# Mutating a nanobody against a Streptomyces oxidase family protein

The target is a pyridoxamine 5'-phosphate oxidase family protein from Streptomyces, possibly one domain of it: MKSDPAVTTPSSPAVSMPGRQMEELSADEALQLLGTVELGRIVFTRHALPAVRPVNHLLDAGDIIVQVQDGSTLAAVLAAQGDAGVVVAYEADVIDQGERLGWSVVATGYATVVTAPSEIERYGHLLQPWVEGTASGAIRIRPDIVTGFRLRESST

The starting binder is a 122-residue nanobody: QVQLVESGGGLVQPGGSLRLSCAASGFTISLAIMGWYRQAPGKQRELVARFGAPDNARYADSVKGRFTISGDNAKNTVYLQMNSLKPEDTAVYYCNAFGNSYRPDRPAEEYWGQGTQVTVSS

The site on the target spans helical residues (including Q32, T36, R122, H125 and L126), strand residues (L58 to D60, and V94) and loops (including E38, A61, G62, Q128 and W130). The nanobody meets it with its three CDR loops and framework residue Y37. Numbering runs sequentially along each chain and follows no antibody scheme.

All structures and binding effects here are computed predictions, not laboratory measurements. Each trial mutates the current lead, which is initially the starting nanobody.

## 1. What does glutamine do at position 50?

R50Q, in CDR2, is predicted to bind far worse. The binder's R50 forms a salt bridge with target E38 and rests against both E38 and Q128. With glutamine, the model cannot place the nanobody reliably. Glutamine can hydrogen-bond but is shorter and neutral, so the lost charge pair is a likely cause.

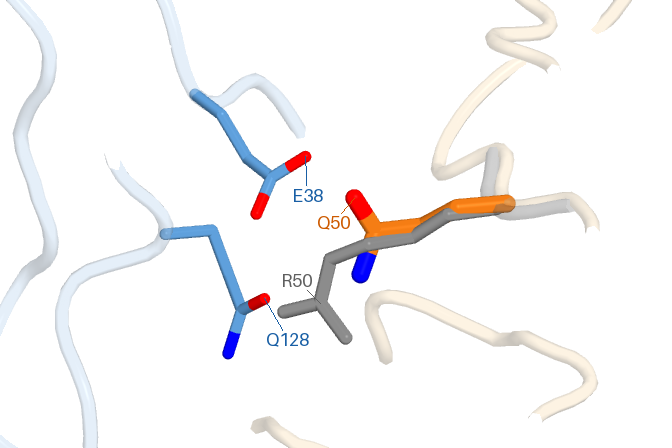
R50Q is overlaid on the earlier pose, with the old side chain gray, the new one orange and target E38 and Q128 blue. Each close-up shows one of several predicted models, with close polar atoms joined by dashes; some don't hold up in repeat predictions, and the text doesn't count them.

## 2. How does arginine fare at position 107?

With P107R, in CDR3, predicted binding is essentially unchanged, and the mutation is not kept. The proline only grazes target D60 and A61, while the arginine brings its positive charge near target R122. Elsewhere, binder Y37 loses its hydrogen bond to target Q128, and binder P104 loses its contacts with target L31 and G62. The contacts do not explain why this costs so little.

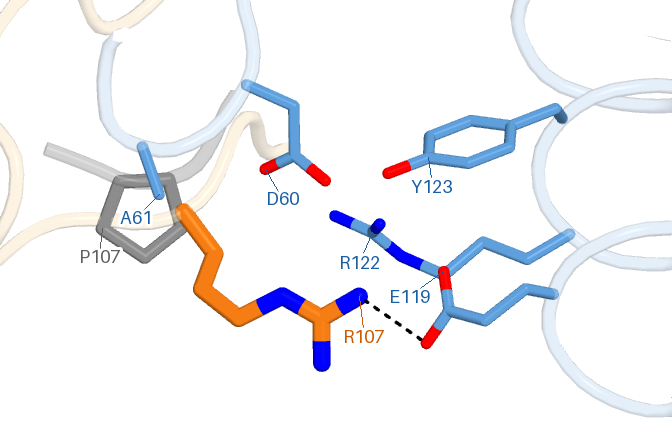
P107R is shown with target D60, A61, E119, R122 and Y123.

## 3. What happens with threonine at position 100?

N100T, in CDR3, is expected to reduce affinity sharply. The binder's N100 hydrogen-bonds to the backbone of target L59, and the threonine variant has no dependable pose. Threonine is also polar, but its hydroxyl sits closer to the main chain and may not reach the same partner.

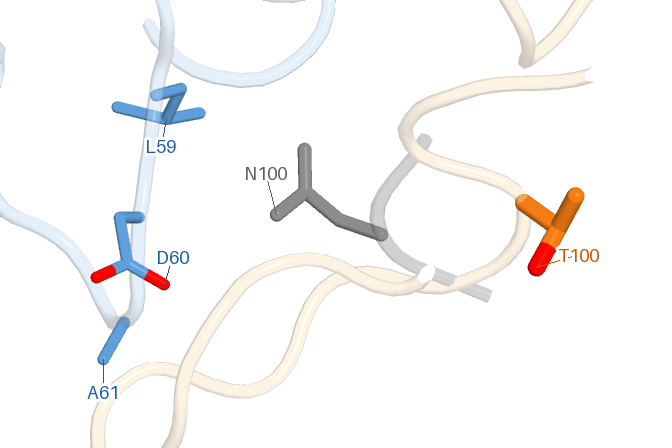
N100T is overlaid on the earlier pose beside target L59, D60 and A61.

## 4. And tryptophan at position 100?

N100W is far inferior by the score. Asparagine's bond to the target L59 backbone gives way to an uncertain placement of the whole binder. Since a small and a large replacement both fare badly, the position probably depends on the particular reach and geometry of the asparagine amide.

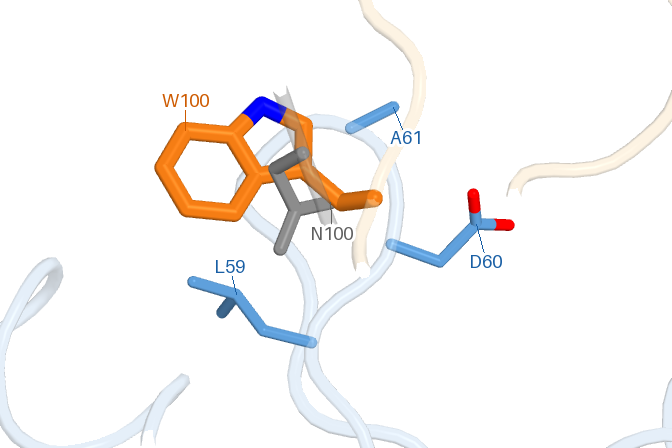
N100W is overlaid on the earlier pose near target L59, D60 and A61.

## 5. How does isoleucine suit position 58?

R58I, in CDR2, is predicted to weaken binding greatly. The binder's R58 makes a second salt bridge to target E38 and lies against target W130. No convincing complex emerges with isoleucine, which offers hydrophobic surface but neither the length nor the charge of arginine.

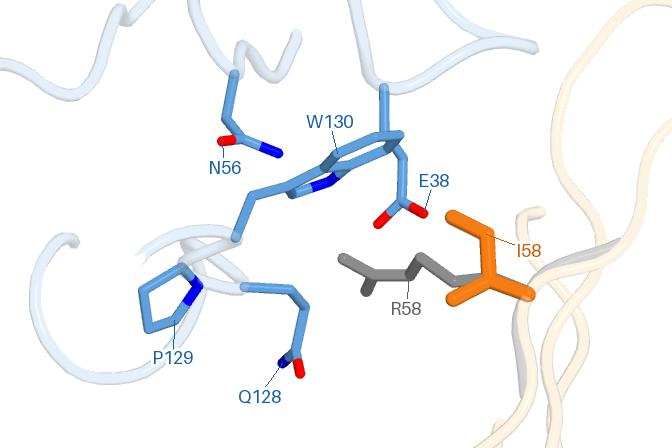
R58I is overlaid on the earlier pose among target E38, N56, Q128, P129 and W130.

## 6. What about an aromatic ring at position 58?

Predicted binding is much reduced with R58F, and the pose is again unreliable. Phenylalanine could in principle stack against target W130, but it cannot pair with E38 as arginine does. Bulk alone appears to be a poor substitute.

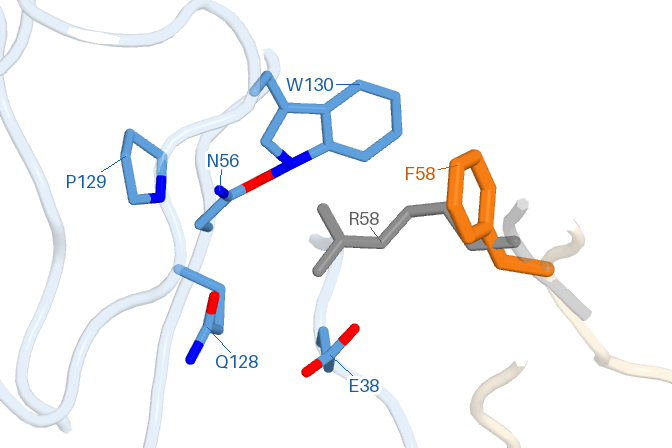
R58F is shown with target E38, Q128, W130 and their neighbors.

## 7. What does a longer acid do at position 105?

D105E, in CDR3, leaves predicted binding about the same and is not carried forward. Aspartate and glutamate both just brush target A61 and G62, although binder E110 stops packing against target L126 in the variant. An extra methylene with the same charge seems to matter little at so peripheral a position.

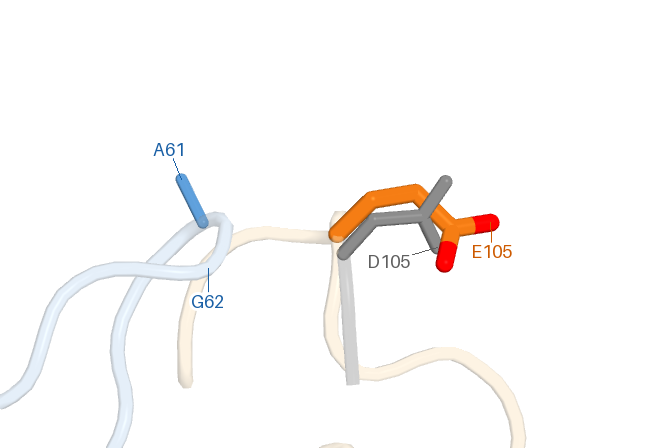
D105E is shown beside target A61 and G62.

## 8. How does asparagine fare at position 58?

R58N is predicted to bind much worse. Where arginine reaches target E38 and W130, the asparagine variant has no trustworthy binding mode. A short, neutral amide is polar, but polarity apparently cannot stand in for a long, charged side chain.

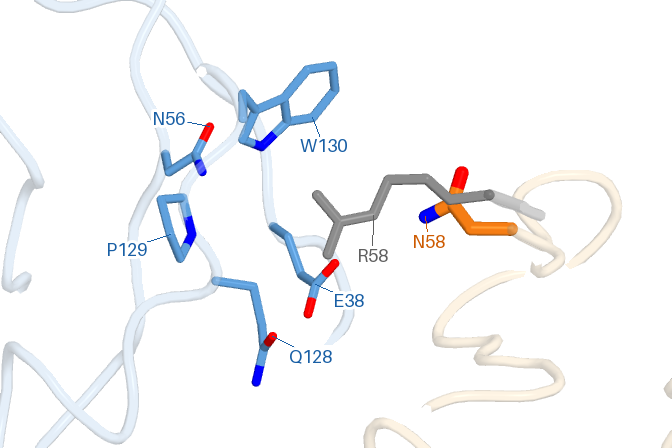
R58N appears with target E38, Q128, W130 and nearby residues.

## 9. What does proline do at position 58?

R58P is expected to reduce affinity by a wide margin, and the model does not settle on a complex. Proline removes the side chain that meets target E38 and W130. It also removes a backbone NH and could distort the local fold, though the earlier substitutions suggest that losing arginine is enough.

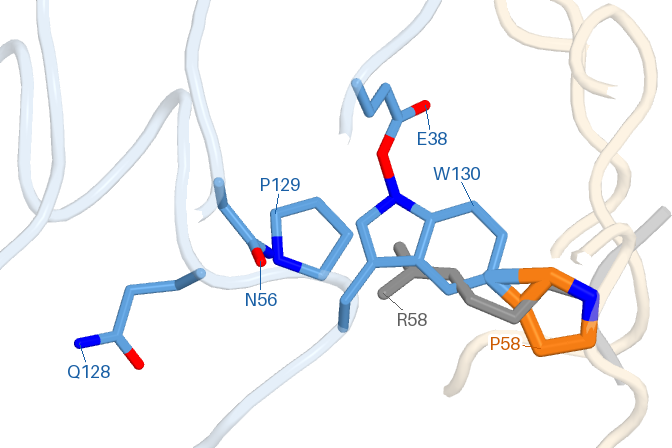
R58P is drawn with target E38, N56, Q128, P129 and W130.

## 10. How does leucine suit position 104?

P104L, in CDR3, is greatly inferior by the score. The binder's P104 leans on target L31 and shares a backbone hydrogen bond with target G62, whereas the leucine variant cannot be positioned with confidence. Trial 2 loses both contacts at little cost, so the problem may be the loss of proline's hold on the loop shape, or leucine's extra bulk.

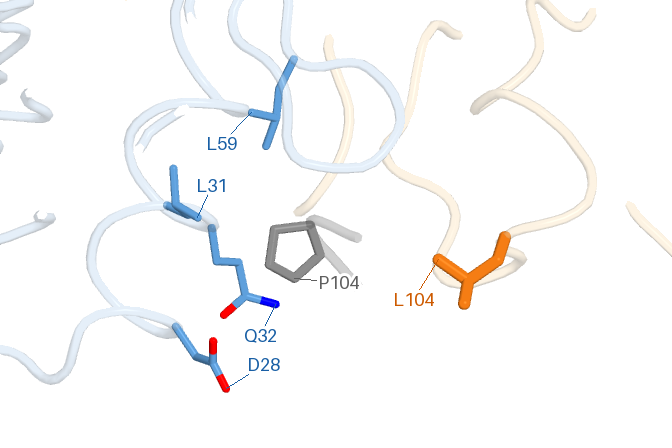
P104L is overlaid on the earlier pose near target D28, L31, Q32 and L59.

## 11. What happens with glycine at position 58?

With R58G, predicted binding is heavily reduced and the pose is uncertain. Glycine has no side chain to offer target E38 or W130. Hydrophobic, aromatic, polar, rigid and minimal replacements all give the same result, which points to arginine's combination of reach and positive charge.

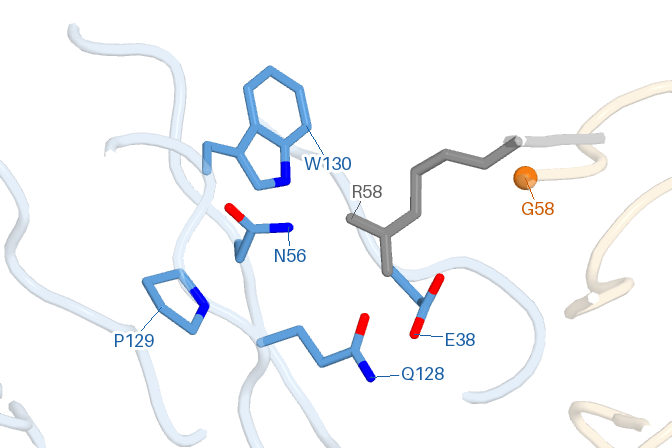
R58G is shown facing target E38, Q128, W130 and surrounding residues.

## 12. What does arginine do at position 31?

L31R, in CDR1, is predicted to weaken binding severely. The binder's L31 sits against Q32 on a target helix, and with arginine no reliable arrangement is found. A long, charged side chain may be hard to accommodate there, but this single contact does not account for so large an effect.

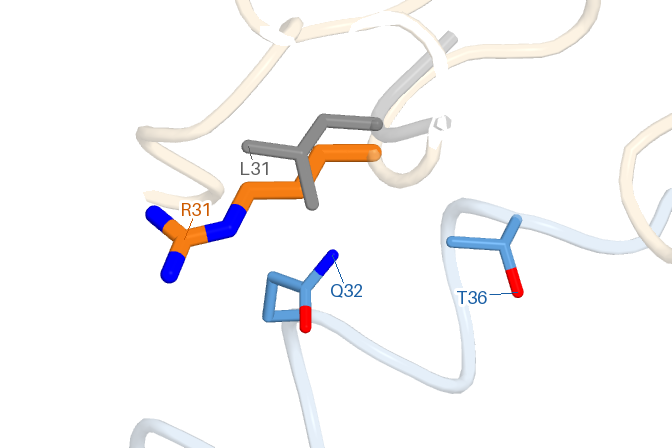
L31R is shown beside target Q32 and T36.

## 13. How does glycine fare at position 54?

P54G, in CDR2, is predicted to bind better and becomes the current lead. The proline has no consistent contact with the target, and the glycine only skims target V94. So slight a touch is unlikely to explain the gain. More plausibly, exchanging the most constrained residue for the most flexible lets CDR2 settle against the target.

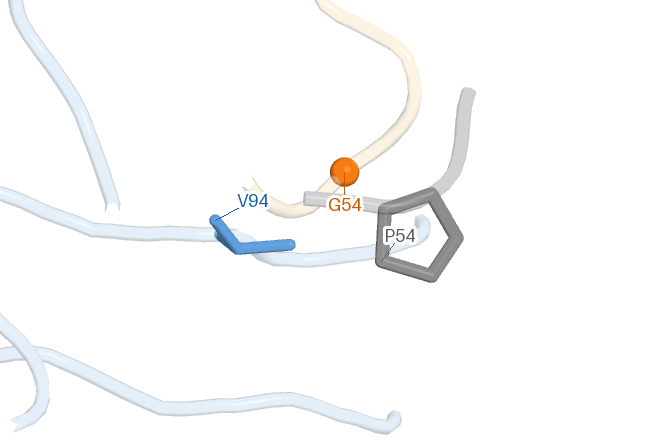
P54G is shown with target V94.

## 14. How does leucine suit position 98?

F98L, in CDR3, is expected to enhance affinity, so the current lead now carries P54G/F98L. Phenylalanine packs against target L58 and L126, while leucine retains only the L58 contact. The shorter contact list does not explain the improvement. A smaller hydrophobic side chain may fit this nonpolar patch with less crowding.

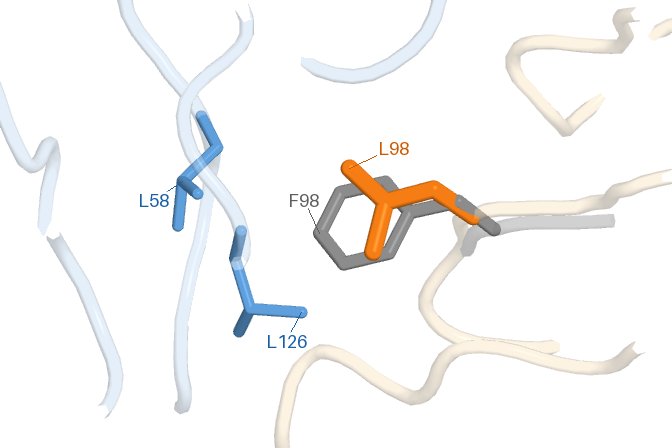
F98L is shown with target L58 and L126.

## 15. What does arginine do at position 107 in this background?

P107R again leaves predicted binding about unchanged and is not adopted. Here the proline lightly touches target D60, A61 and R122. The arginine forms a salt bridge with target E119 and packs against R122, which also puts two positive charges together. Attraction and repulsion may roughly cancel here, and in neither background does arginine bring a net gain.

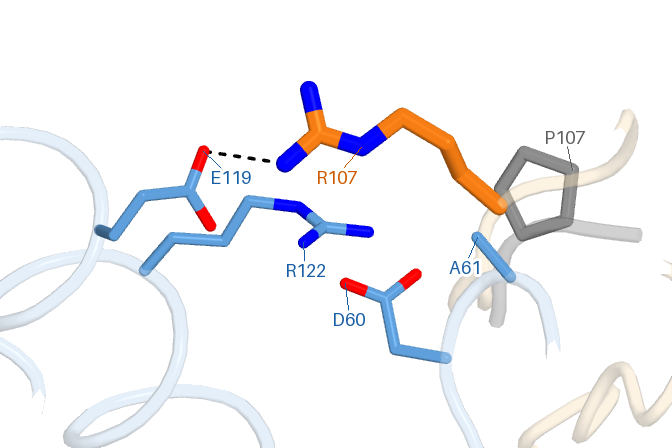
P107R is shown among target D60, A61, E119 and R122.

## 16. What happens with leucine at position 99?

G99L, in CDR3, is superior by the score, making P54G/F98L/G99L the current lead. Neither glycine nor leucine keeps a persistent contact with the target, so any benefit is probably indirect. Leucine allows fewer backbone conformations and may steady the loop next to binder N100.

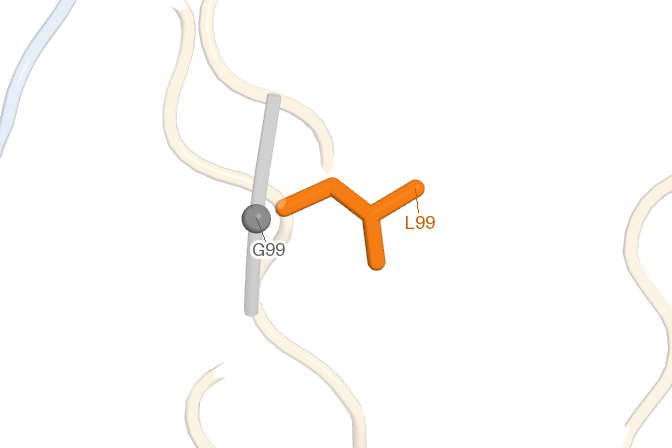
G99L is shown with no target residue close enough to draw.

## 17. What does proline do at position 53?

A53P, in CDR2, is predicted to bind worse and is dropped. The binder's A53 packs against target T36 and shares a backbone hydrogen bond with it. Proline keeps the packing but loses the bond, plausibly because it lacks a backbone NH or bends the loop differently. New packing elsewhere does not compensate: binder Y37 on target Q128, binder D55 on target V37 and binder L98 on target L58.

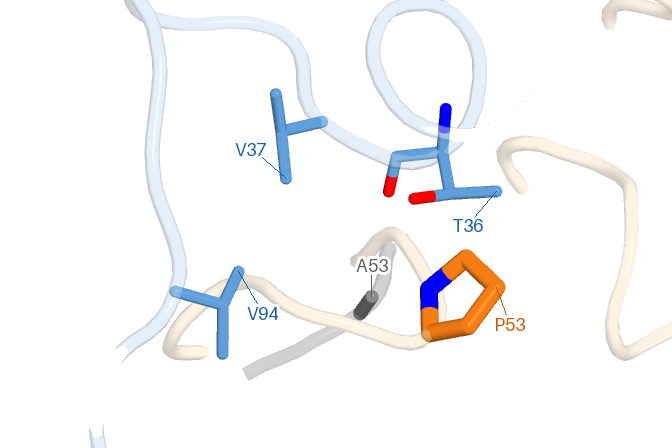
A53P is shown with target T36, V37 and V94.

## The resulting design

The best design is P54G/F98L/G99L. It is predicted to bind far better than the starting nanobody, and its interface is modelled with confidence.

Its sequence is: QVQLVESGGGLVQPGGSLRLSCAASGFTISLAIMGWYRQAPGKQRELVARFGAGDNARYADSVKGRFTISGDNAKNTVYLQMNSLKPEDTAVYYCNALLNSYRPDRPAEEYWGQGTQVTVSS

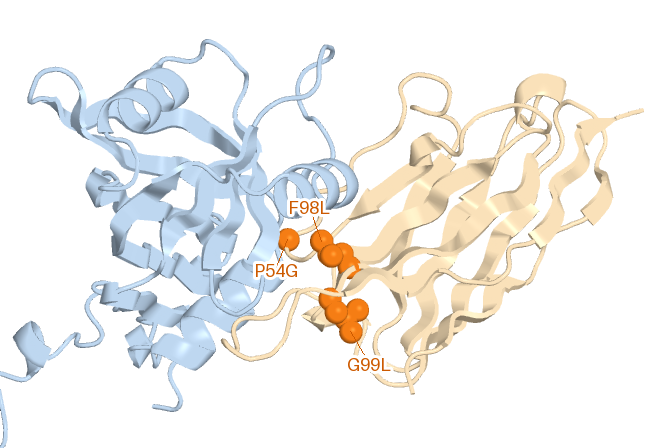
The whole final complex shows the target in pale blue, the binder in pale orange and the side chains that differ from the start as orange spheres.

## What does this target want from a binder?

The predictions favor a long, positive side chain facing target E38. Binder R50 supplies that salt bridge, while I33 packs against target T36, V37 and E38, and Y37 hydrogen-bonds to target Q128. Arginine is also favored at binder position 58, although in the final model it rests on target Q128 and no longer pairs with E38.

Backbone hydrogen bonds carry much of the rest. Binder N100 bonds to the main chain of target G35 and L59, and the binder backbone at S101, R106 and A108 engages the target from L59 to G62, with A108 also reaching R122. Binder A53 makes a backbone bond to target T36. On the target's helices, aromatic binder Y102 packs against D28, L31 and Q32, while binder E110 hydrogen-bonds to H125 and rests on L126.

The predicted gains come from positions with little or no direct contact, which suggests that loop shape matters: a flexible glycine at binder position 54 and leucines at 98 and 99. The predictions argue against replacing binder R50, R58 or N100, and against arginine at 31, leucine at 104 or proline at 53. Arginine at 107, beside the target's positive R122, offers no predicted advantage even when it finds a salt bridge.